Designing a nanobody against a DUF4625 domain-containing protein

A phenylalanine on one strand of the target is the landmark of this binding site, and the nanobody's CDR2 loop gathers around its ring. The target is a DUF4625 domain-containing protein from a Bacteroidales bacterium. Every structure and every effect on binding described here comes from computation, with no experiment behind it.

Target sequence: MRKILVITLLLHAVFCFSCKKTEFSPEGPTDVRIRNISGTELVNVSVKIKEEEISFGNIGINETTGYQRFETAFPKAYISAEVNDESLNTGPVDFTYMNYLGQNKITYDVSVENKMIVIKNVTFDSPL

Starting nanobody: EVQLVESGGGLVQAGGSLRLSCVASGIDIGSYLMAWYRQPPGNERDWVATIGKGRTIYADSVKGRFTVSRDNAKNTLYLQMNSLEPEDTATYYCWDILRDIWGQGTLVTVSS

Modelled complex:
């Protein structure tokens, strides 16, 4: 009951700990924000990169959002939004030759052209 | 009409240096996101560096040896390659990522 019992309880307690760590690697994480340069409000903005989809909500004219953390990010992303009650998006994204943006805070400049959402620029704001 | 043209490739001894140029016509490369890629003989294209607003990021294999710069007045992207190794042998491409426009490539051969 003495030292042996204490050791056994400690081992069980260790297995119960939740490991919550942001794993840093060359691929990420990447903190992403959106600057709306479209000249119109973007409603229900969502960004999907690989399997990870994050909502950015409504973004006013010339508004820049706060950062949201993705496990990784690329120069392109699948972005959807409502514009004047019409659902628009970037179209499918081909990542074939794209490399990750890495451990950085970045800004997507997002606009609307020909009834499509487009990324016009990517800024590397700062390293993580 | 819209073109990216790489130049400056050639044969160089290991430890040597080369400067590649990517001249754009029909578009302004100013603030737009650009990259350098390379394709070693018989292999897939590998990322080298990405230049955007703010800064340039580099592949680990070239950090400290390669430097990207941009001359907006000449509409030209540069890749300065120092301390070249045989593993740097490849065709080098510039890429306008958001417009999806590739150059034709320039061959760099690094001999041991």
């Amino acid at each position: 009951m003495r030292k042996i019992l204490v050791i056994t309880l400690l081992l069980h307690a260790v297995f119960c700990f939740s490991c919550k760590k942001t794993e840093f690697s060359p691929e990420g994480p990447t903190d992403v924000r959106i600057r709306n340069i479209s000249g119109t409000e973007l409603v229900n903005v969502s960004v999907k990169i690989k399997e990870e989809e994050i909502s950015f909500g409504n973004i006013g004219i010339n508004e820049t959002t706060g950062y949201q953390r993705f496990e990784t990010a690329f120069p392109k992303a699948y972005i959807s939004a409502e514009v004047n009650d019409e659902s628009l998006n970037t179209g499918p994204v081909d990542f074939t030759y794209m490399n990750y943006l890495g451990q950085n805070k970045i800004t997507y400049d997002v606009s609307v052209e020909n009834k499509m959402i487009v990324i016009k620029n990517v800024t590397f704001d700062s390293p993580l | 009409e819209v073109q990216l043209v790489e130049s400056g490739g050639g044969l160089v001894q290991a430890g040597g240096s080369l400067r590649l140029s990517c001249v754009a016509s029909g578009i302004d490369i100013g603030s737009y996101l650009m990259a350098w890629y390379r394709q070693p003989p018989g292999n897939e294209r590998d990322w080298v560096a990405t230049i955007g607003k703010g800064r340039t990021i580099y592949a680990d294999s070239v950090k400290g040896r390669f430097t990207v710069s941009r001359d907006n007045a000449k509409n030209t992207l540069y890749l300065q390659m120092n301390s070249l190794e045989p593993e740097d042998t490849a065709t080098y491409y510039c890429w306008d990522i958001l417009r999806d426009i590739w150059g034709q490539g320039t061959l760099v051969t690094v001999s041991s």

Residues are numbered sequentially along each chain, not by an antibody scheme. In the starting model, binder Lys53, Arg55 and Ile57 surround that phenylalanine, target Phe124. Binder Leu33, Ile97 and Leu98 cover a patch formed by target Pro75, Asn121 and Val122, while binder Tyr37, Arg45, Trp95 and Trp102 enclose target Tyr97. Each variant makes replacements in the working design, the best nanobody so far, and is compared with it.

1. Q: What does Thr50→Gly + Arg55→Tyr, both in CDR2, do to the starting design? A: Predicted affinity falls sharply, and the working design stays as it is. Binder Thr50 only grazes target Phe124, whereas Arg55 hydrogen-bonds to target Asn104 and lies against Phe124 and Pro127. The variant cannot be placed reliably on the target, so its contacts are unknown, and neither replacement can be blamed alone.

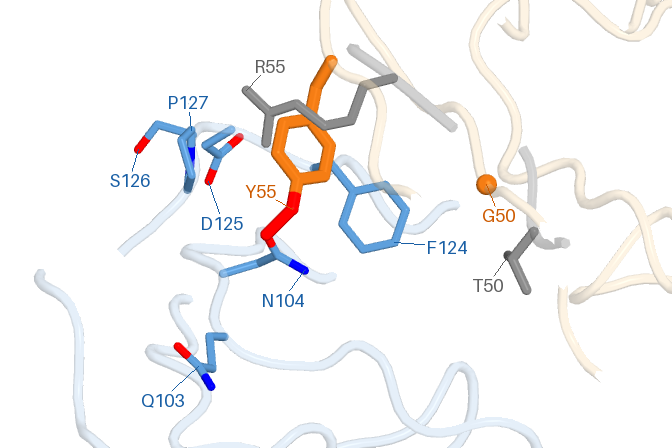
Thr50→Gly + Arg55→Tyr near target Asn104, Phe124 and Pro127, with old side chains in gray, new ones in orange and target residues in blue. In every panel, a dashed line is a polar contact in that particular model; the text counts only contacts that most of the models share.

2. Q: How does Leu33→Ala in CDR1 fare? A: It is computed to be strongly unfavorable. The leucine rests against target Pro75 and Val122, and with alanine no dependable binding arrangement emerges. A lone methyl group probably cannot reach across this nonpolar patch.

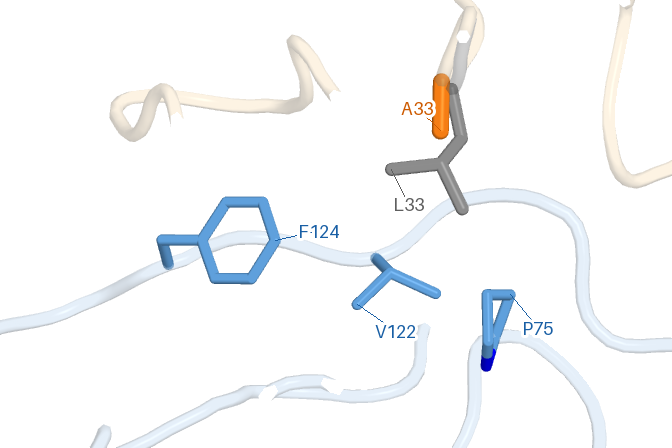
Leu33→Ala, overlaid on the earlier pose, with target Pro75, Val122 and Phe124.

3. Q: What follows from Gly52→Ala + Ile57→Leu in CDR2? A: Predicted affinity rises, and both replacements enter the working design. Alanine settles against target Phe124, which glycine only brushed, and leucine keeps isoleucine's contacts with target Leu101 and Phe124. Elsewhere, binder Tyr32 now meets target Asn121, the backbone of binder Leu33 hydrogen-bonds to that same residue, and binder Ile97 reaches target Met98. The added methyl may fill a small gap beside the ring, although its effect cannot be separated from the leucine's.

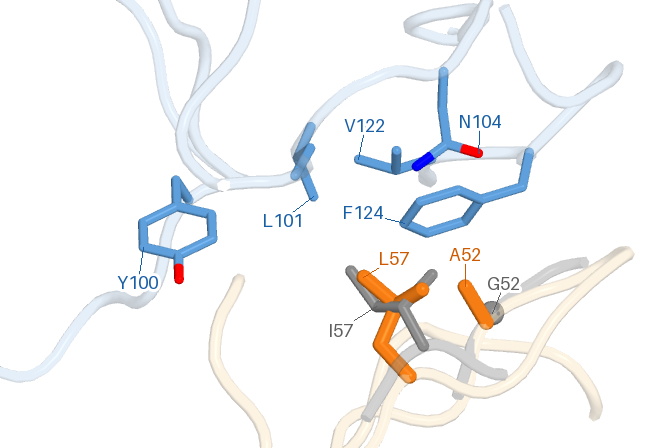
Gly52→Ala + Ile57→Leu with target Tyr100, Leu101 and Phe124.

4. Q: What happens with Gly54→Ala + Ile97→Leu, in CDR2 and CDR3? A: Predicted affinity falls steeply, so neither is kept. Binder Gly54 sits at the fringe of target Phe124, and Ile97 fits against target Pro75 and Met98. The variant yields no trustworthy model of the complex. Either modest change could matter, since alanine restricts the backbone more than glycine and leucine branches at a different carbon from isoleucine.

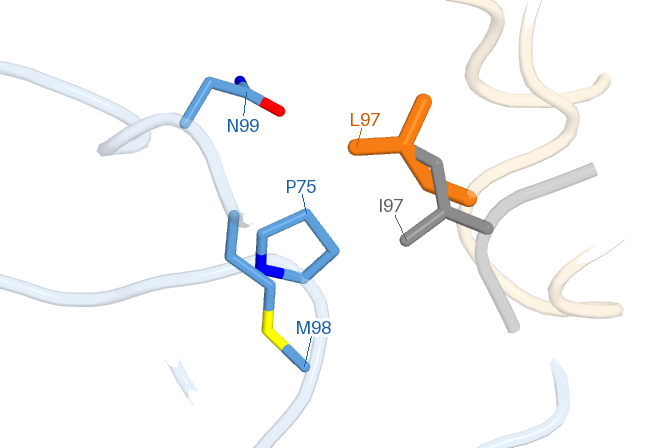
Ile97→Leu with target Pro75, Met98 and Asn99.

5. Q: How does Tyr32→Ser + Arg55→Tyr, in CDR1 and CDR2, compare with the working design? A: The pair is computed to be unfavorable and is set aside. Binder Tyr55 preserves arginine's hydrogen bond to target Asn104 and its contact with Phe124, but Ser32 gives up the contact with target Asn121. The backbone hydrogen bonds from binder Ser31 and Leu33 to Asn121 also disappear, as does the packing of binder Lys53 against target Thr123. A looser hold on this strand may explain the decline, and either replacement could cause it.

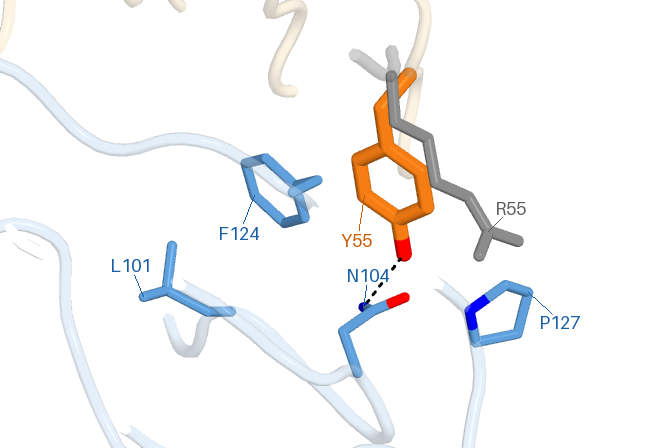
Arg55→Tyr with target Leu101, Asn104, Phe124 and Pro127.

6. Q: What is the effect of lengthening a CDR3 side chain by Asp100→Glu? A: Predicted affinity falls a long way. Glutamate forms a salt bridge with target Lys76, which aspartate hardly reaches. New hydrogen bonds also link binder Trp95 to target Tyr97 and binder Leu98 to target Lys76. However, binder Ser31, Tyr32 and Leu33 all lose their hold on target Asn121. The nanobody seems to shift toward its CDR3 contacts at a greater cost to CDR1.

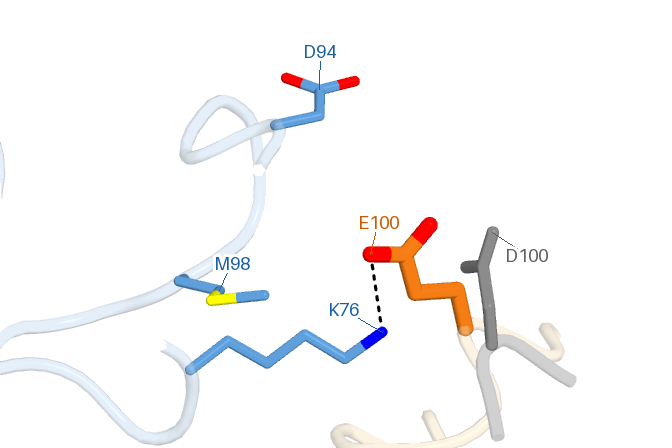
Asp100→Glu with target Lys76, Asp94 and Met98.

7. Q: What does Leu57→Pro do in CDR2? A: It is computed to be highly unfavorable. Leucine spans target Leu101 and Phe124, while proline retains only Phe124, and the CDR1 contacts with target Asn121 are lost as well. Proline's short reach and constrained backbone probably alter how the nanobody sits.

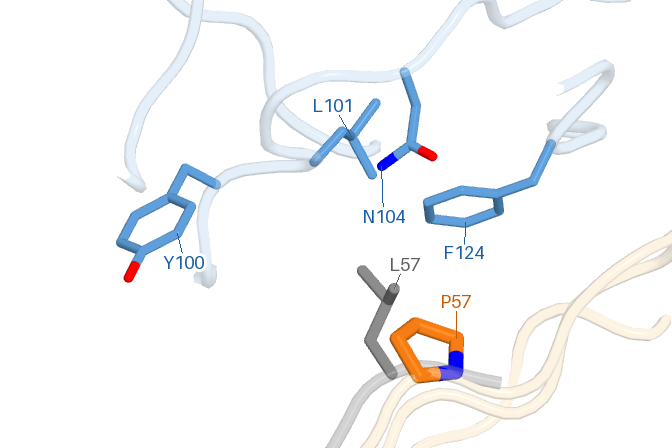
Leu57→Pro with target Tyr100, Leu101 and Phe124.

8. Q: How does the design respond to Ser31→Leu + Tyr32→Lys in CDR1? A: There is a large fall in predicted affinity, and the pair is dropped. In the working design, both positions engage target Asn121, Ser31 by a backbone hydrogen bond and Tyr32 by packing. The variant's placement is too uncertain to interpret. A bulky leucine might disturb the close approach of the backbone, but this pair does not isolate its effect.

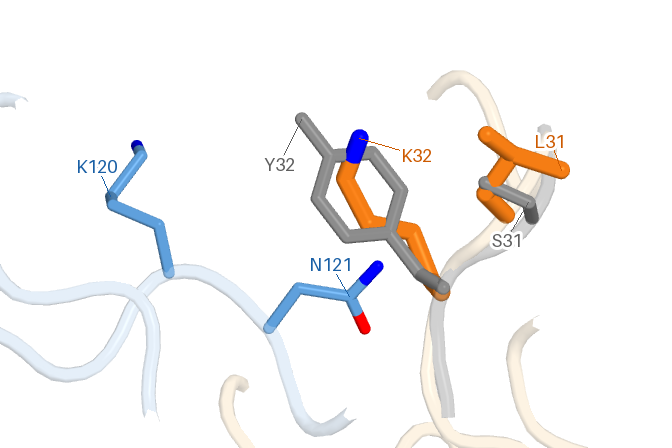
Ser31→Leu + Tyr32→Lys, overlaid on the earlier pose, with target Lys120 and Asn121.

9. Q: What comes of Lys53→His + Trp95→Tyr, in CDR2 and CDR3? A: Together they are computed to be very unfavorable. Binder Lys53 lies along target Thr123 and pairs backbone to backbone with Phe124, whereas histidine merely skims Thr123. Binder Trp95 covers target Tyr97 and Met98, whereas the smaller tyrosine hardly meets Tyr97. The CDR1 hydrogen bonds and the contact of binder Ile97 with target Met98 also go, though binder Arg55 picks up target Pro127. Both changed sites lose packing, so both may contribute.

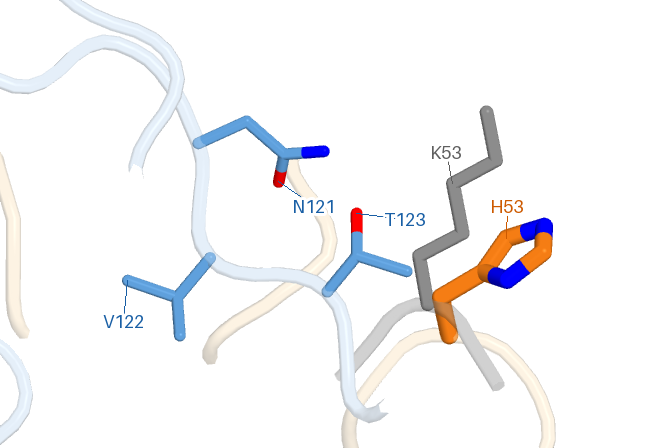
Lys53→His with target Asn121, Val122 and Thr123.

10. Q: What happens with Tyr32→Lys + Arg99→Gly, in CDR1 and CDR3? A: The pair is computed to be favorable and is carried forward. Binder Lys32 makes less contact with target Asn121 than tyrosine does, and neither arginine nor glycine at binder position 99 touches the target consistently. The contacts therefore do not explain the gain. Because Lys32 is acceptable here, suspicion in variant 8 shifts toward Leu31.

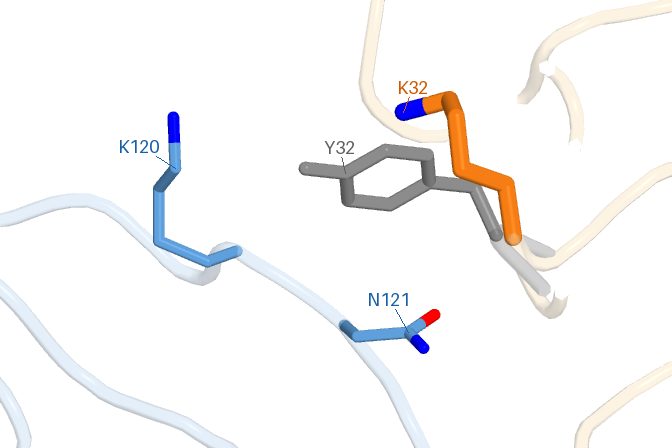
Tyr32→Lys with target Lys120 and Asn121.

11. Q: How does Lys32→Arg + Gly54→Leu, in CDR1 and CDR2, fare? A: Predicted affinity falls heavily, leaving the working design unchanged. Binder Lys32 and Gly54 have only glancing contacts, with target Asn121 and Phe124 respectively, and the variant has no credible bound model. Both variants that replace Gly54 do badly, which suggests that the loop needs glycine's size or flexibility, although each carries a second replacement.

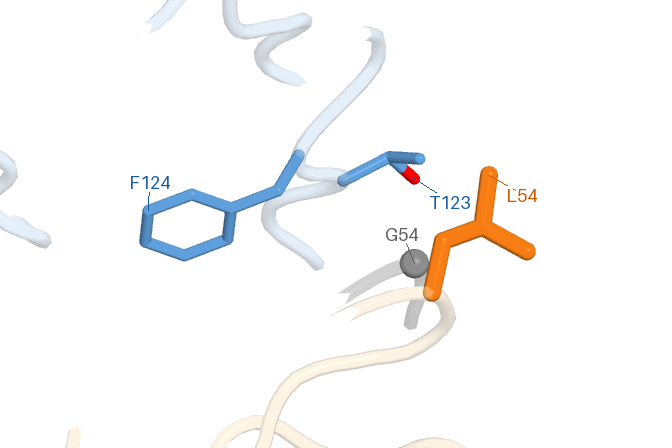
Gly54→Leu, overlaid on the earlier pose, with target Thr123 and Phe124.

12. Q: What does a larger CDR2 side chain, Ala52→Tyr, bring? A: It is computed to be strongly unfavorable. Alanine touches only target Phe124, while tyrosine stretches along target Asn121, Val122, Thr123 and Phe124 and hydrogen-bonds to Asn121. Meanwhile, binder Ser31 and Leu33 lose their backbone bonds to Asn121, and binder Ile97 leaves target Met98. The ring appears to win its own contacts by displacing more useful ones.

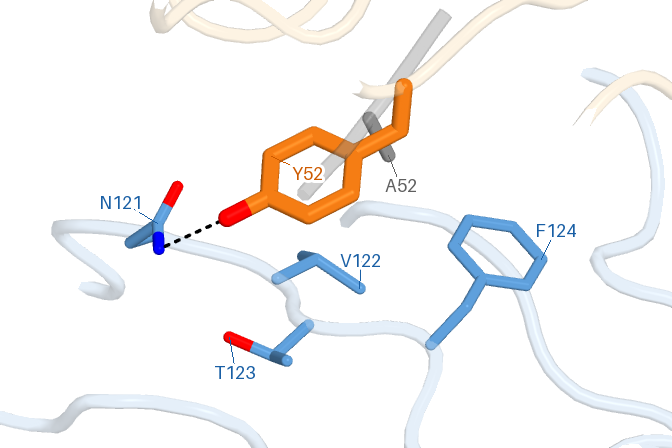
Ala52→Tyr with target Asn121, Val122, Thr123 and Phe124.

13. Q: What follows from Ser31→Tyr + Arg55→Ser, in CDR1 and CDR2? A: Predicted affinity falls far below that of the working design. The original serine and arginine hydrogen-bond to target Asn121 and Asn104 respectively, and the variant cannot be positioned with any certainty. As in variant 8, bulk at binder position 31 is a plausible but unproven cause.

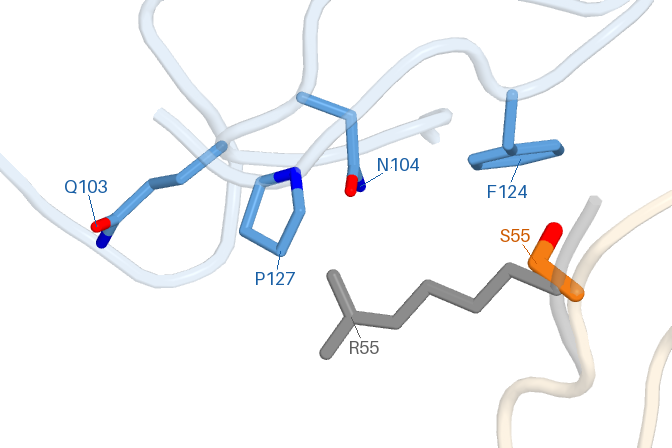
Arg55→Ser, overlaid on the earlier pose, with target Asn104, Phe124 and Pro127.

14. Q: What is the effect of Leu98→Asp in CDR3? A: This replacement is computed to be highly unfavorable. Leucine nestles among target Pro75, Ile119 and Asn121, and no reliable complex is found with aspartate. Although target Lys76 is nearby, a short, charged side chain is probably a poor match for this largely nonpolar surface.

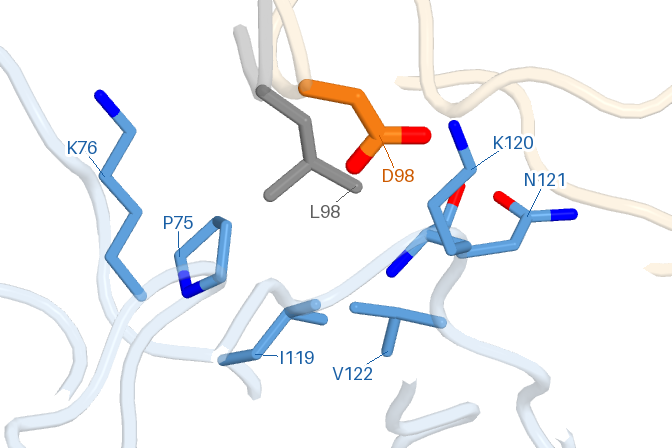
Leu98→Asp, overlaid on the earlier pose, with target Pro75, Lys76, Ile119 and Asn121.

15. Q: How does Leu33→Val in CDR1 compare? A: Predicted affinity falls sharply. Leucine contacts target Pro75 and Val122 with its side chain and Asn121 with its backbone, while the valine variant has no well-defined placement. Taken with the alanine result, this suggests that nonpolar character is not enough and that leucine's length matters.

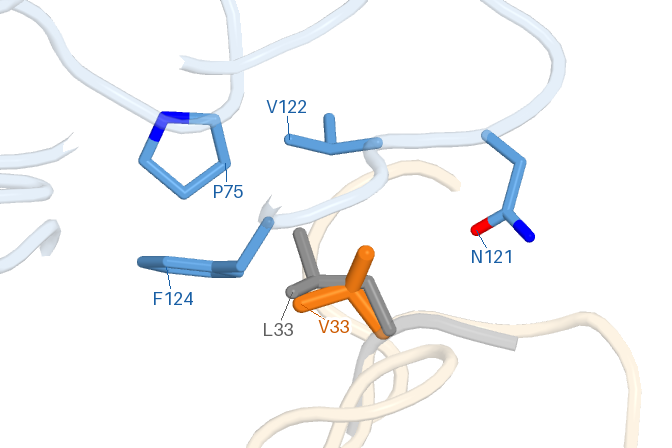
Leu33→Val, overlaid on the earlier pose, with target Pro75, Asn121 and Val122.

16. Q: What does Arg55→Gly do in CDR2? A: Predicted affinity rises, and the variant becomes the working design. Glycine gives up the hydrogen bond to target Asn104 and most of the contact with Phe124. In exchange, binder Trp47 and Leu57 reach target Tyr100, and binder Leu98 meets target Lys76. Removing the side chain, or freeing the backbone, may let the nanobody settle more closely elsewhere. The earlier tyrosine and serine at this position came with other replacements, so those variants never showed that arginine was needed.

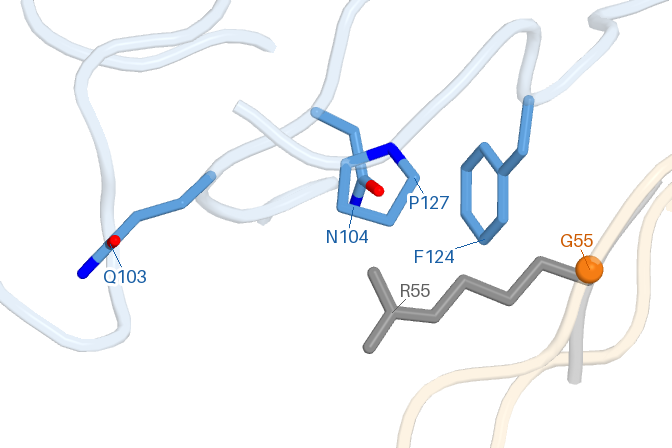
Arg55→Gly with target Gln103, Asn104, Phe124 and Pro127.

The best design overall carries Tyr32→Lys + Gly52→Ala + Arg55→Gly + Ile57→Leu + Arg99→Gly. Its predicted affinity is far above that of the start, and its interface is modelled with confidence.

Final nanobody: EVQLVESGGGLVQAGGSLRLSCVASGIDIGSKLMAWYRQPPGNERDWVATIAKGGTLYADSVKGRFTVSRDNAKNTLYLQMNSLEPEDTATYYCWDILGDIWGQGTLVTVSS

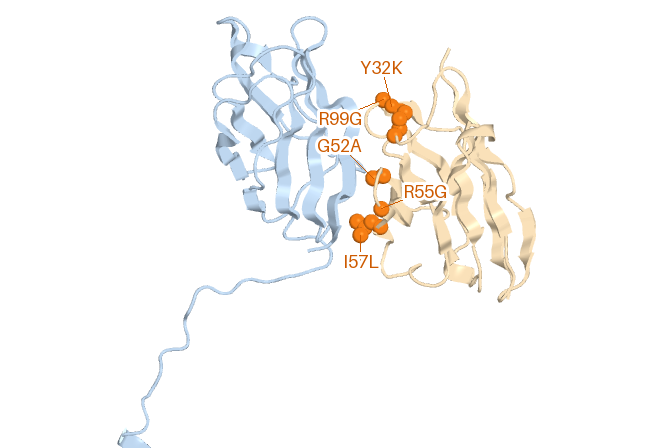
The whole final complex, with the target in pale blue, the binder in pale orange and side chains that differ from the start as orange spheres.

The predictions favor a binder that holds the target strand from Asn121 to Phe124 through backbone hydrogen bonds, supplied by binder Ser31, Leu33 and Lys53. Around target Pro75, they favor leucine at binder positions 33 and 98, alongside Ile97. Near target Phe124, the preferred binder combination is a small alanine at 52, glycines at 54 and 55, and a leucine at 57 that also reaches target Tyr100 and Leu101. The target loop from Tyr97 to Tyr100 is met by a mostly aromatic binder surface of Tyr37, Arg45, Trp47, Trp95 and Trp102, of which only Trp95 is varied here, and never alone.

The predictions argue against shortening binder Leu33, or placing aspartate at 98, proline at 57 or tyrosine at 52. Less certainly, they discourage bulk at binder position 31 and any side chain at 54. They also disfavor a new contact, even a salt bridge, when it comes at the expense of CDR1's backbone hydrogen bonds to target Asn121.